A two-helix minibinder for a Shewanella cytidylyltransferase

The starting design is a 63-residue minibinder that lays two helices against its target, the 8-amino-3,8-dideoxy-manno-octulosonate cytidylyltransferase of Shewanella piezotolerans. Nothing was measured at the bench: all structures and effects on binding are computed predictions.

Target sequence: MNVTLLIPARYGSSRFPGKPLAPINGKPMIQHVYERASLAKGLTDIYVATDDDRIKDAVEGFGGKVVMTSAEAASGTDRIEDAITQLGLAEDDLVVNLQGDQPLIDPISIEQIISLFERHPGEFGMATLGFQITEEEELNDPKHVKLVFDNEFNALYFSRARIPFGRDTDDYPVYKHLGVYAYTRKFVQTFAKLPLGRLEDLEKLEQLRALEHGHKIKVAISAFDSPEVDTPEDIRICEARLAVD

Starting design: GRTPRRRELVLAFVRFDRDMIRRHGPRSPSGQDAQVVLRQLRDFYSELGETRIVREIEEILAE

Predicted complex (target, then binder):
């Protein structure tokens, strides 16, 4: 079973143009993501998937690999599908989708999501990560997606609202979604053909499409947070966390 | 990070769940949630050969 990790990255953003190339301690953010991902055991290959030559040149400059994807890709899973098709992956191969804005990703979290497929072969086609919230301000912040799962770690729902609702208590665990996915190559093909979900559109959460069409999403609970960098201020926070190493 | 430091971060997470179990009781919904998560972690870290982490989880689950 081959495991290919893909880091989708694009240059254009209305809020943070050029974000994947923004320096964190003098190194492009995409390089931090790539190098941390490369420490994960069990990966066959790693590629940055992009439509931008500046990102390609930066990645190749630090010795990384690139798949040039169509500028017409709608985003998310569509860019991943474009890359997978070009790479010619087999149906049972695994694809890890790691967003390019998570420079603090722990390689153990990547190994953990891969392990779900090894332990439960054929039981599901899609998996993701959760992290138990420890900061009270994250509970109600719609920037952080919350998730609930059953006792077999099948996702029940994802929402920008706080879920679950503690009717009679506020002292219970809440889990946030970490934007790392793994799929079988076959499931990416299935997912790409599914129509837009009603809840997916309302929440602006692509993963809900899978749940709305009756497909399982298996969840692993990571012991490590993986903060996203969305603003220049997030870079300063990221630099502070790296200094503690 | 270093392997010992990363192990200590995992153990801190494990102990956070231990404290949830102790505070609410192992039969409470919150205590059962924590135990479910700890079993997933035990199984994963056992495959990695992290005997210290596995032992600590097993001690918590035996309480």
């Amino acid at each position: 079973m081959n495991v290919t990790l893909l880091i989708p990255a694009r240059y254009g953003s209305s809020r943070f143009p050029g974000k994947p190339l923004a320096p964190i301690n003098g190194k492009p953010m995409i390089q931090h993501v790539y190098e941390r991902a490369s420490l994960a055991k069990g990966l066959t290959d790693i590629y940055v998937a992009t439509d931008d030559d500046r990102i390609k040149d930066a990645v190749e400059g630090f010795g990384g690999k690139v798949v040039m994807t169509s500028a017409e890709a709608a985003s998310g899973t569509d860019r991943i599908e474009d890359a997978i098709t070009q790479l010619g992956l087999a149906e049972d191969d695994l694809v890890v989708n790691l967003q390019g804005d998570q420079p603090l990703i722990d390689p153990i979290s990547i190994e953990q999501i891969i392990s779900l497929f090894e332990r439960h072969p054929g039981e599901f086609g899609m998996a993701t990560l959760g992290f138990q919230i420890t900061e009270e301000e994250e509970l109600n912040d719609p920037k952080h997606v919350k998730l609930v799962f059953d006792n077999e770690f099948n996702a029940l729902y994802f929402s920008r609202a706080r879920i679950p609702f503690g009717r009679d208590t506020d002292d219970y665990p809440v889990y946030k979604h970490l934007g790392v996915y793994a799929y079988t190559r076959k499931f990416v093909q299935t997912f790409a053909k599914l129509p837009l979900g009603r809840l997916e559109d309302l929440e602006k959460l692509e993963q809900l499409r899978a749940l709305e069409h009756g497909h399982k999403i298996k969840v692993a609970i990571s012991a490590f947070d993986s903060p996203e960098v969305d603003t220049p201020e997030d870079i300063r926070i990221c630099e502070a966390r790296l200094a503690v190493d | 990070g270093r392997t010992p430091r990363r192990r200590e971060l995992v153990l801190a997470f494990v102990r956070f769940d231990r404290d949830m179990i102790r505070r609410h009781g192992p039969r409470s919904p919150s205590g059962q949630d924590a135990q479910v998560v700890l079993r997933q972690l035990r199984d994963f870290y056992s495959e990695l050969g992290e005997t210290r982490i596995v032992r600590e989880i097993e001690e918590i689950l035996a309480e």

On the binder's first helix, Leu9, Val10 and Phe13 cover the target loop at Ala223 and Phe224. Arg6 pairs with target Asp106, while Arg23 and His24 meet target Asp171. On the second helix, Val36 and Val37 rest on an aromatic patch that includes target Phe149 and Phe153. Gln40 hydrogen-bonds to the backbone of a target strand, and Phe44 lies along the target helix from Ile108 to Ser115.

Step 1, S30V+V36R, is predicted to be severely damaging. Binder Ser30 only grazes the target, but Val36 sits against target Asn151 and Phe153, where a long, charged arginine may fit poorly. The variant cannot be placed reliably, so the cause is uncertain. The start remains the running best.

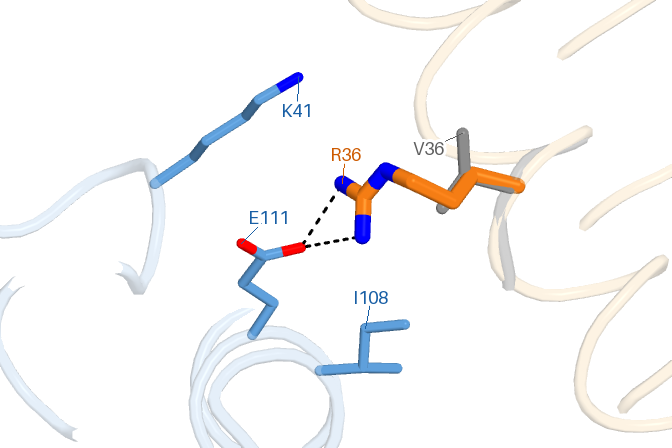
V36R is shown with the old binder laid onto the new pose, the old side chain gray, the new one orange, and target Lys41, Ile108 and Glu111 blue. Each close-up shows one of several predicted models, with close polar atoms joined by dashes; the text goes by what most predictions agree on, which may be fewer bonds.

Step 2, F13L+D33Q, outperforms the start by a wide margin in silico. Leu13 keeps the contact with target Ala223 and adds Gln132, while binder position 33 sheds its charge and stays marginal. A smaller hydrophobic side chain may seat the first helix better, though the two effects cannot be separated. Both edits are carried forward.

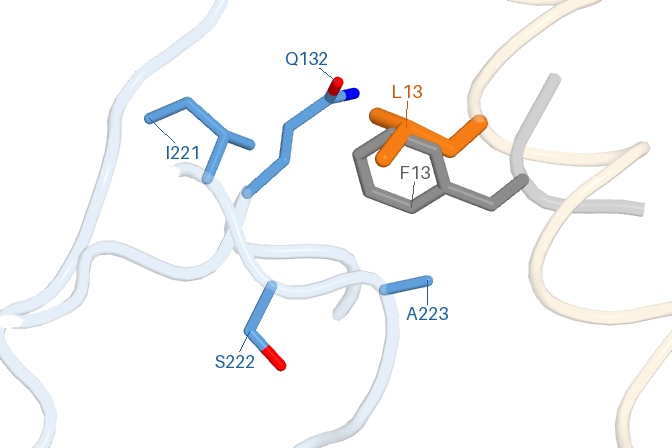
F13L is shown with target Gln132, Ile221, Ser222 and Ala223.

In step 3, V10L+H24K is predicted to be tolerated, leaving the running best unchanged. Leu10 holds target Ala223 but gives up Phe224. Lys24 replaces histidine's hydrogen bond to target Asp171 with a salt bridge, so that acid still has a polar partner.

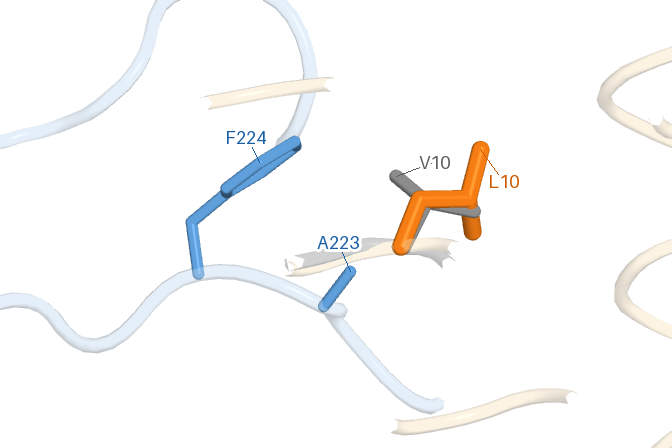
V10L appears beside target Ala223 and Phe224.

Step 4 brings H24L+P29A, which underperforms in silico and is dropped. Binder position 29 has no lasting target contact in either form. Leu24 still touches target Asp171, but its nonpolar side chain cannot hydrogen-bond to it, a plausible cost.

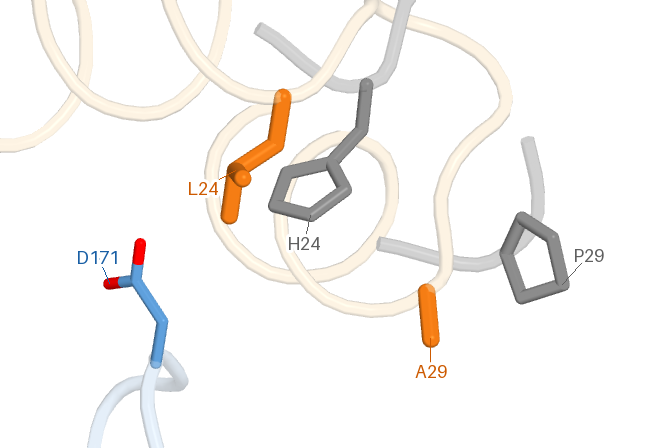
H24L and P29A are drawn with target Asp171.

L13H+D43L, in step 5, is predicted to be damaging. His13 keeps target Ala223 and trades Gln132 for Phe131, while Leu43 leans on target Arg119 as the aspartate did. Polar histidine may suit position 13 less well than leucine does. Neither edit is kept.

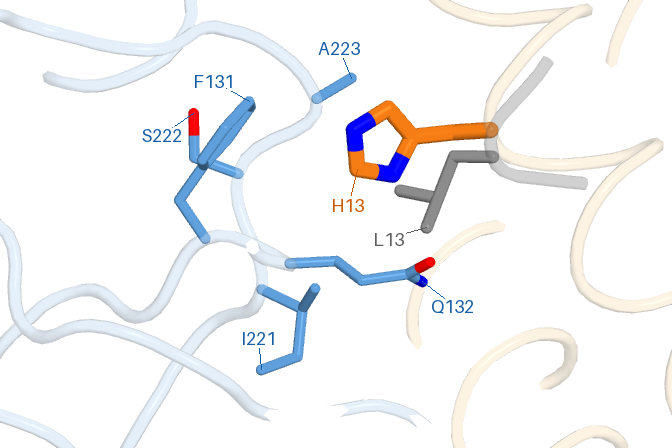
L13H is shown among target Phe131, Gln132 and Ala223.

Step 6, R5I+D43W, comes out level with the running best in silico and is not adopted. Ile5 gains a contact with target Ile108, and Trp43 spreads over target Ser115 and Arg119. Losses elsewhere, including binder Glu47's salt bridge to Arg119, may offset these additions.

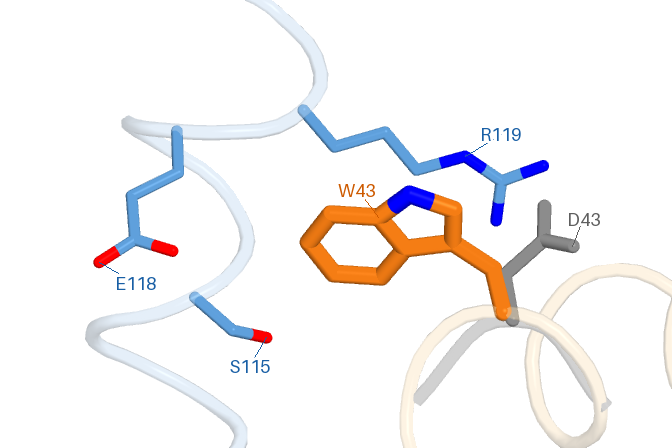
D43W appears with target Ser115, Glu118 and Arg119.

With V37M+F44L, step 7 underperforms drastically in silico. In the running best, Val37 nestles among target Phe149, Phe153 and Ile221, and Phe44 covers the target helix. The rejected variant has no trustworthy placement. Methionine may crowd the first site, leucine may underfill the second, or both.

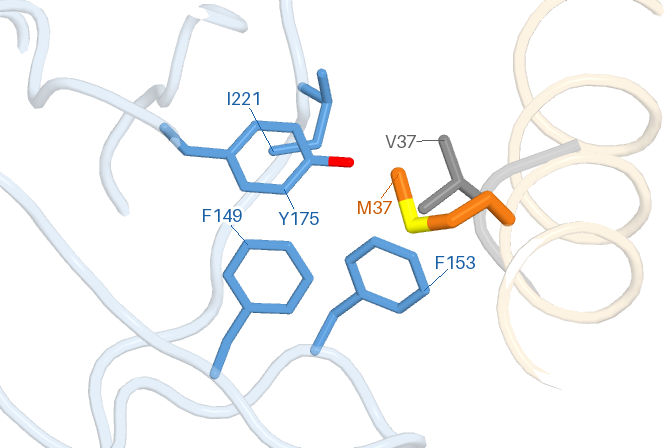
V37M is drawn with target Phe149, Phe153, Tyr175 and Ile221.

Step 8, F16N+D43L, is predicted to be tolerated, and the running best stands. Asn16 gives up the ring's packing against target Gln132 and Pro173, and Leu43 only brushes target Arg119. Since D43L passes here, L13H is the likelier cause of the decline in step 5.

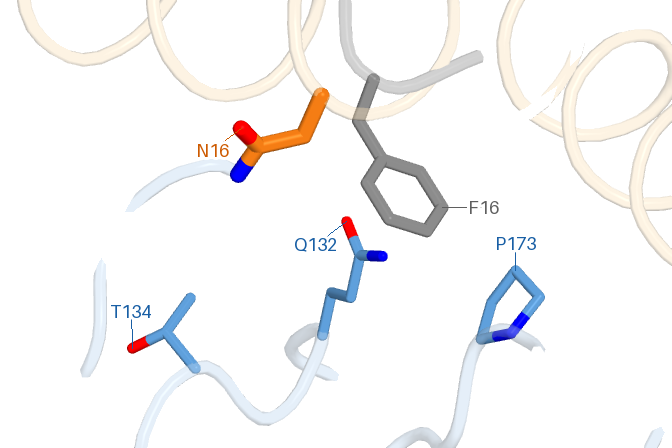
F16N is shown near target Gln132, Thr134 and Pro173.

In step 9, R6W+Q40L underperforms in silico and is set aside. Trp6 exchanges the salt bridge to target Asp106 for contact with Ile108. Leu40 keeps target Phe153 but loses Ala220 and the backbone hydrogen bonds to Val219 and Ile221. Both edits remove polar interactions, and this step alone cannot divide the blame.

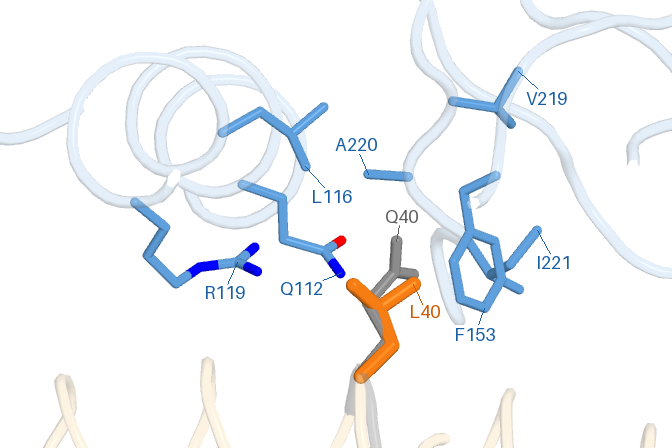
Q40L appears with target Phe153, Val219, Ala220 and Ile221.

Step 10, R6Q+V36A, is predicted to be slightly advantageous. Gln6 keeps a polar link to target Asp106, now a hydrogen bond, and still lies against Phe224. Ala36 reaches target Asn151 and Phe153 as valine did, so a methyl group seems sufficient. The contacts offer no clear reason for the small gain. This variant becomes the running best.

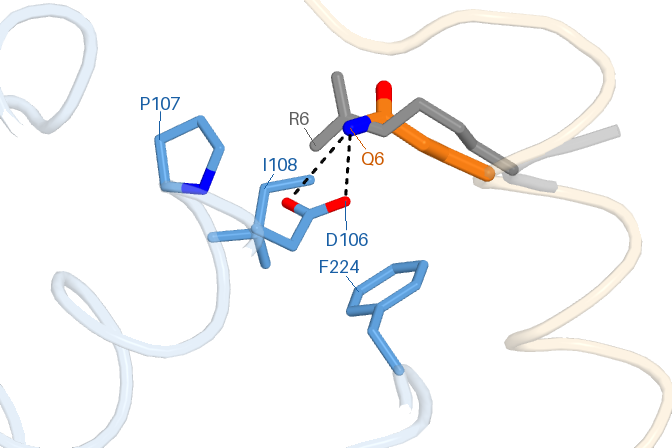
R6Q is drawn with target Asp106, Pro107, Ile108 and Phe224.

F16T+R23Y, in step 11, is predicted to be neutral and is not retained. Thr16 scarcely reaches target Gln132, and Tyr23 forfeits the salt bridge to target Asp171. Binder His24 loses its hydrogen bond as well, which cautions against treating any single bond to that loop as essential.

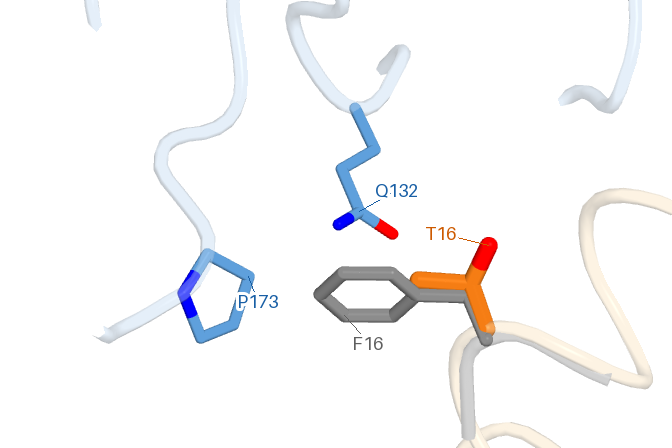
F16T is shown beside target Gln132 and Pro173.

Step 12, R2L+F16R, outperforms the running best in silico. In the binder's opening loop, Leu2 stays on target Ile108 and removes a positive charge from beside Lys41, probably easing repulsion. Arg16 replaces aromatic packing with a hydrogen bond to target Gln132. Both edits are carried forward.

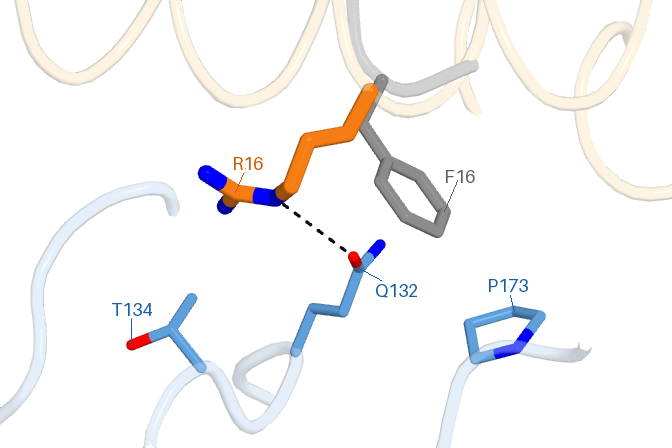
F16R appears with target Gln132, Thr134 and Pro173.

In step 13, Q40V+D43Q is predicted to be tolerated, without displacing the running best. Gln43 remains against target Arg119, and Val40 keeps target Phe153 while losing the backbone hydrogen bonds. Those bonds therefore look dispensable, and step 9 more likely suffers from Trp6 or from the shape of Leu40.

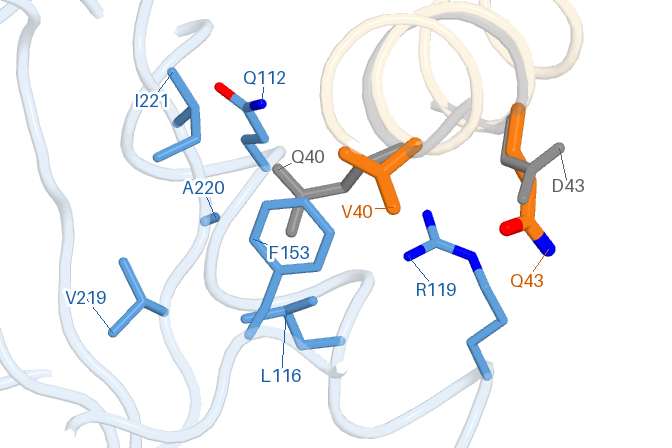
Q40V and D43Q are shown with target Arg119, Phe153, Val219 and Ile221.

Step 14, R5K+R16T, makes no appreciable difference in silico and is left behind. Binder position 5 has no persistent contact either way, and Thr16 loses the hydrogen bond to target Gln132. This hints, without proving it, that R2L matters more than F16R in step 12.

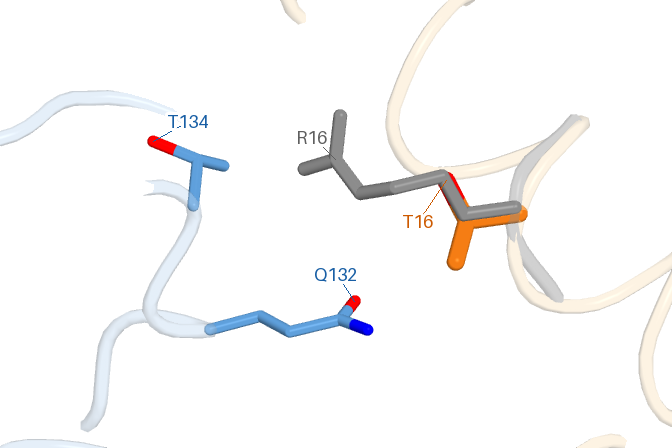
R16T is drawn beside target Gln132 and Thr134.

Step 15 introduces Q33W+A36Y, predicted to be mildly damaging. Trp33 turns glancing contacts into packing against target Phe149, Pro173 and Tyr175, while Tyr36 keeps alanine's partners. The added contact brings no benefit, perhaps because two large rings are hard to accommodate here. The running best is unchanged.

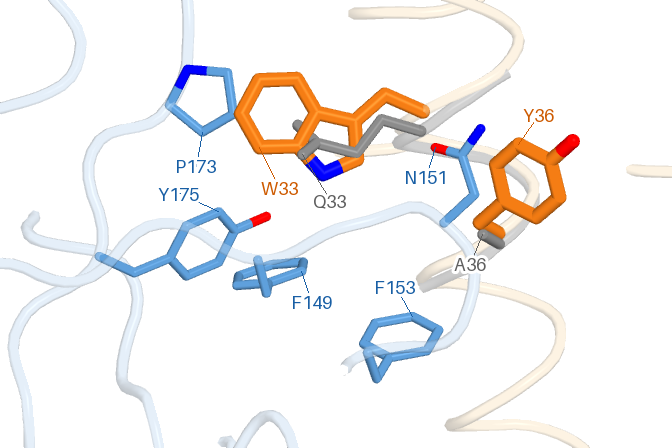
Q33W and A36Y appear with target Phe149, Asn151, Phe153, Pro173 and Tyr175.

G1T+V37S, in step 16, underperforms slightly in silico and is discarded. The binder's first residue hardly meets target Lys41 in either form. Ser37 loosens valine's contact with target Phe153 and Ile221, and is probably too small and polar for that greasy surface.

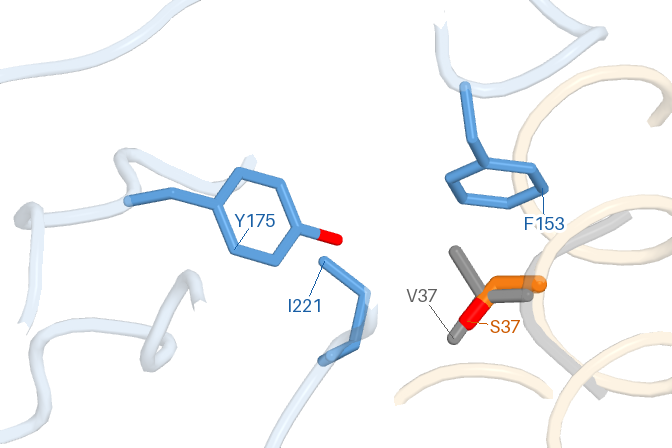
V37S is shown with target Phe153, Tyr175 and Ile221.

Step 17, H24L+Q33E, is predicted to be damaging and is not kept. Leu24 again removes the hydrogen bond to target Asp171, echoing step 4. Glu33 may add a cost of its own by returning an acid to the edge of the target's aromatic patch, with no salt bridge to compensate.

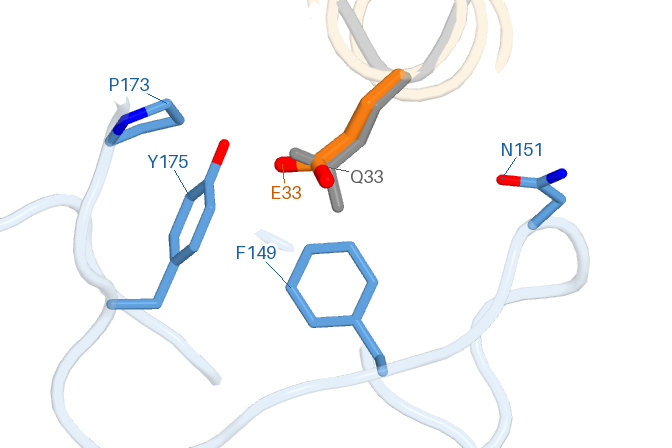
Q33E is drawn near target Phe149, Asn151, Pro173 and Tyr175.

In step 18, L2Y+V37Y underperforms heavily in silico. Tyr2 keeps leucine's contact with target Ile108. Tyr37 reaches target Phe149 and Tyr175 but loses Ile221, while binder Ala36 and Leu48 part from target Asn151 and Ile108, respectively. The ring at position 37 may be propping the second helix away.

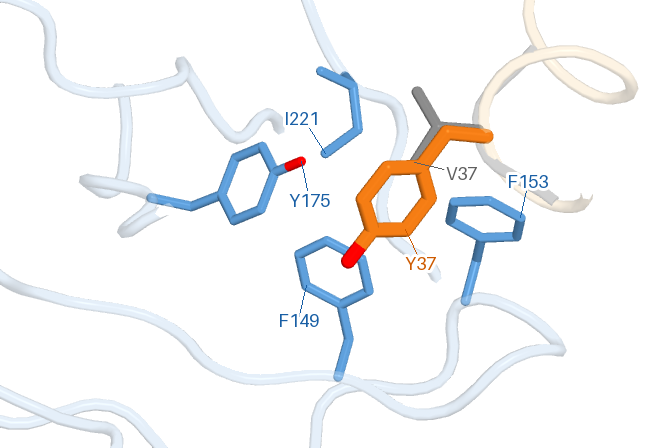
V37Y appears among target Phe149, Phe153, Tyr175 and Ile221.

The best design overall comes from step 12 and carries R2L+R6Q+F13L+F16R+D33Q+V36A. It far outperforms the start in silico, and its interface is predicted with confidence.

Final design: GLTPRQRELVLALVRRDRDMIRRHGPRSPSGQQAQAVLRQLRDFYSELGETRIVREIEEILAE

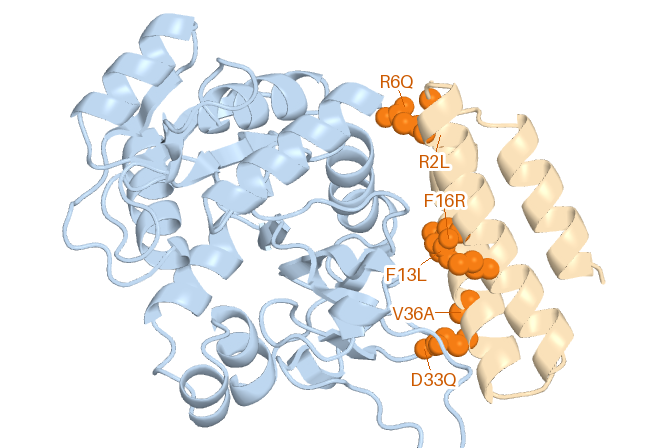
The final complex has the target in pale blue, the binder in pale orange, and side chains that differ from the start as orange spheres.

Because the edits come in pairs, what this target wants at each position is an inference. The predictions favor compact hydrophobic side chains at the center: binder Leu9, Val10 and Leu13 on the target's Ala223 and Phe224 loop, and binder Ala36 and Val37 against target Phe153. They support keeping binder Phe44 on the target helix and an uncharged Leu2 on target Ile108, near Lys41. At the edges they favor hydrogen-bond donors at binder positions 6 and 24, facing target Asp106 and Asp171. Binder positions 5, 16 and 43 accept varied chemistry, and position 40 accepts glutamine or valine. The choices they disfavor are bulk at 36 or 37, serine at 37, histidine at 13, an acid at 33, and greasy replacements at 6 or 24.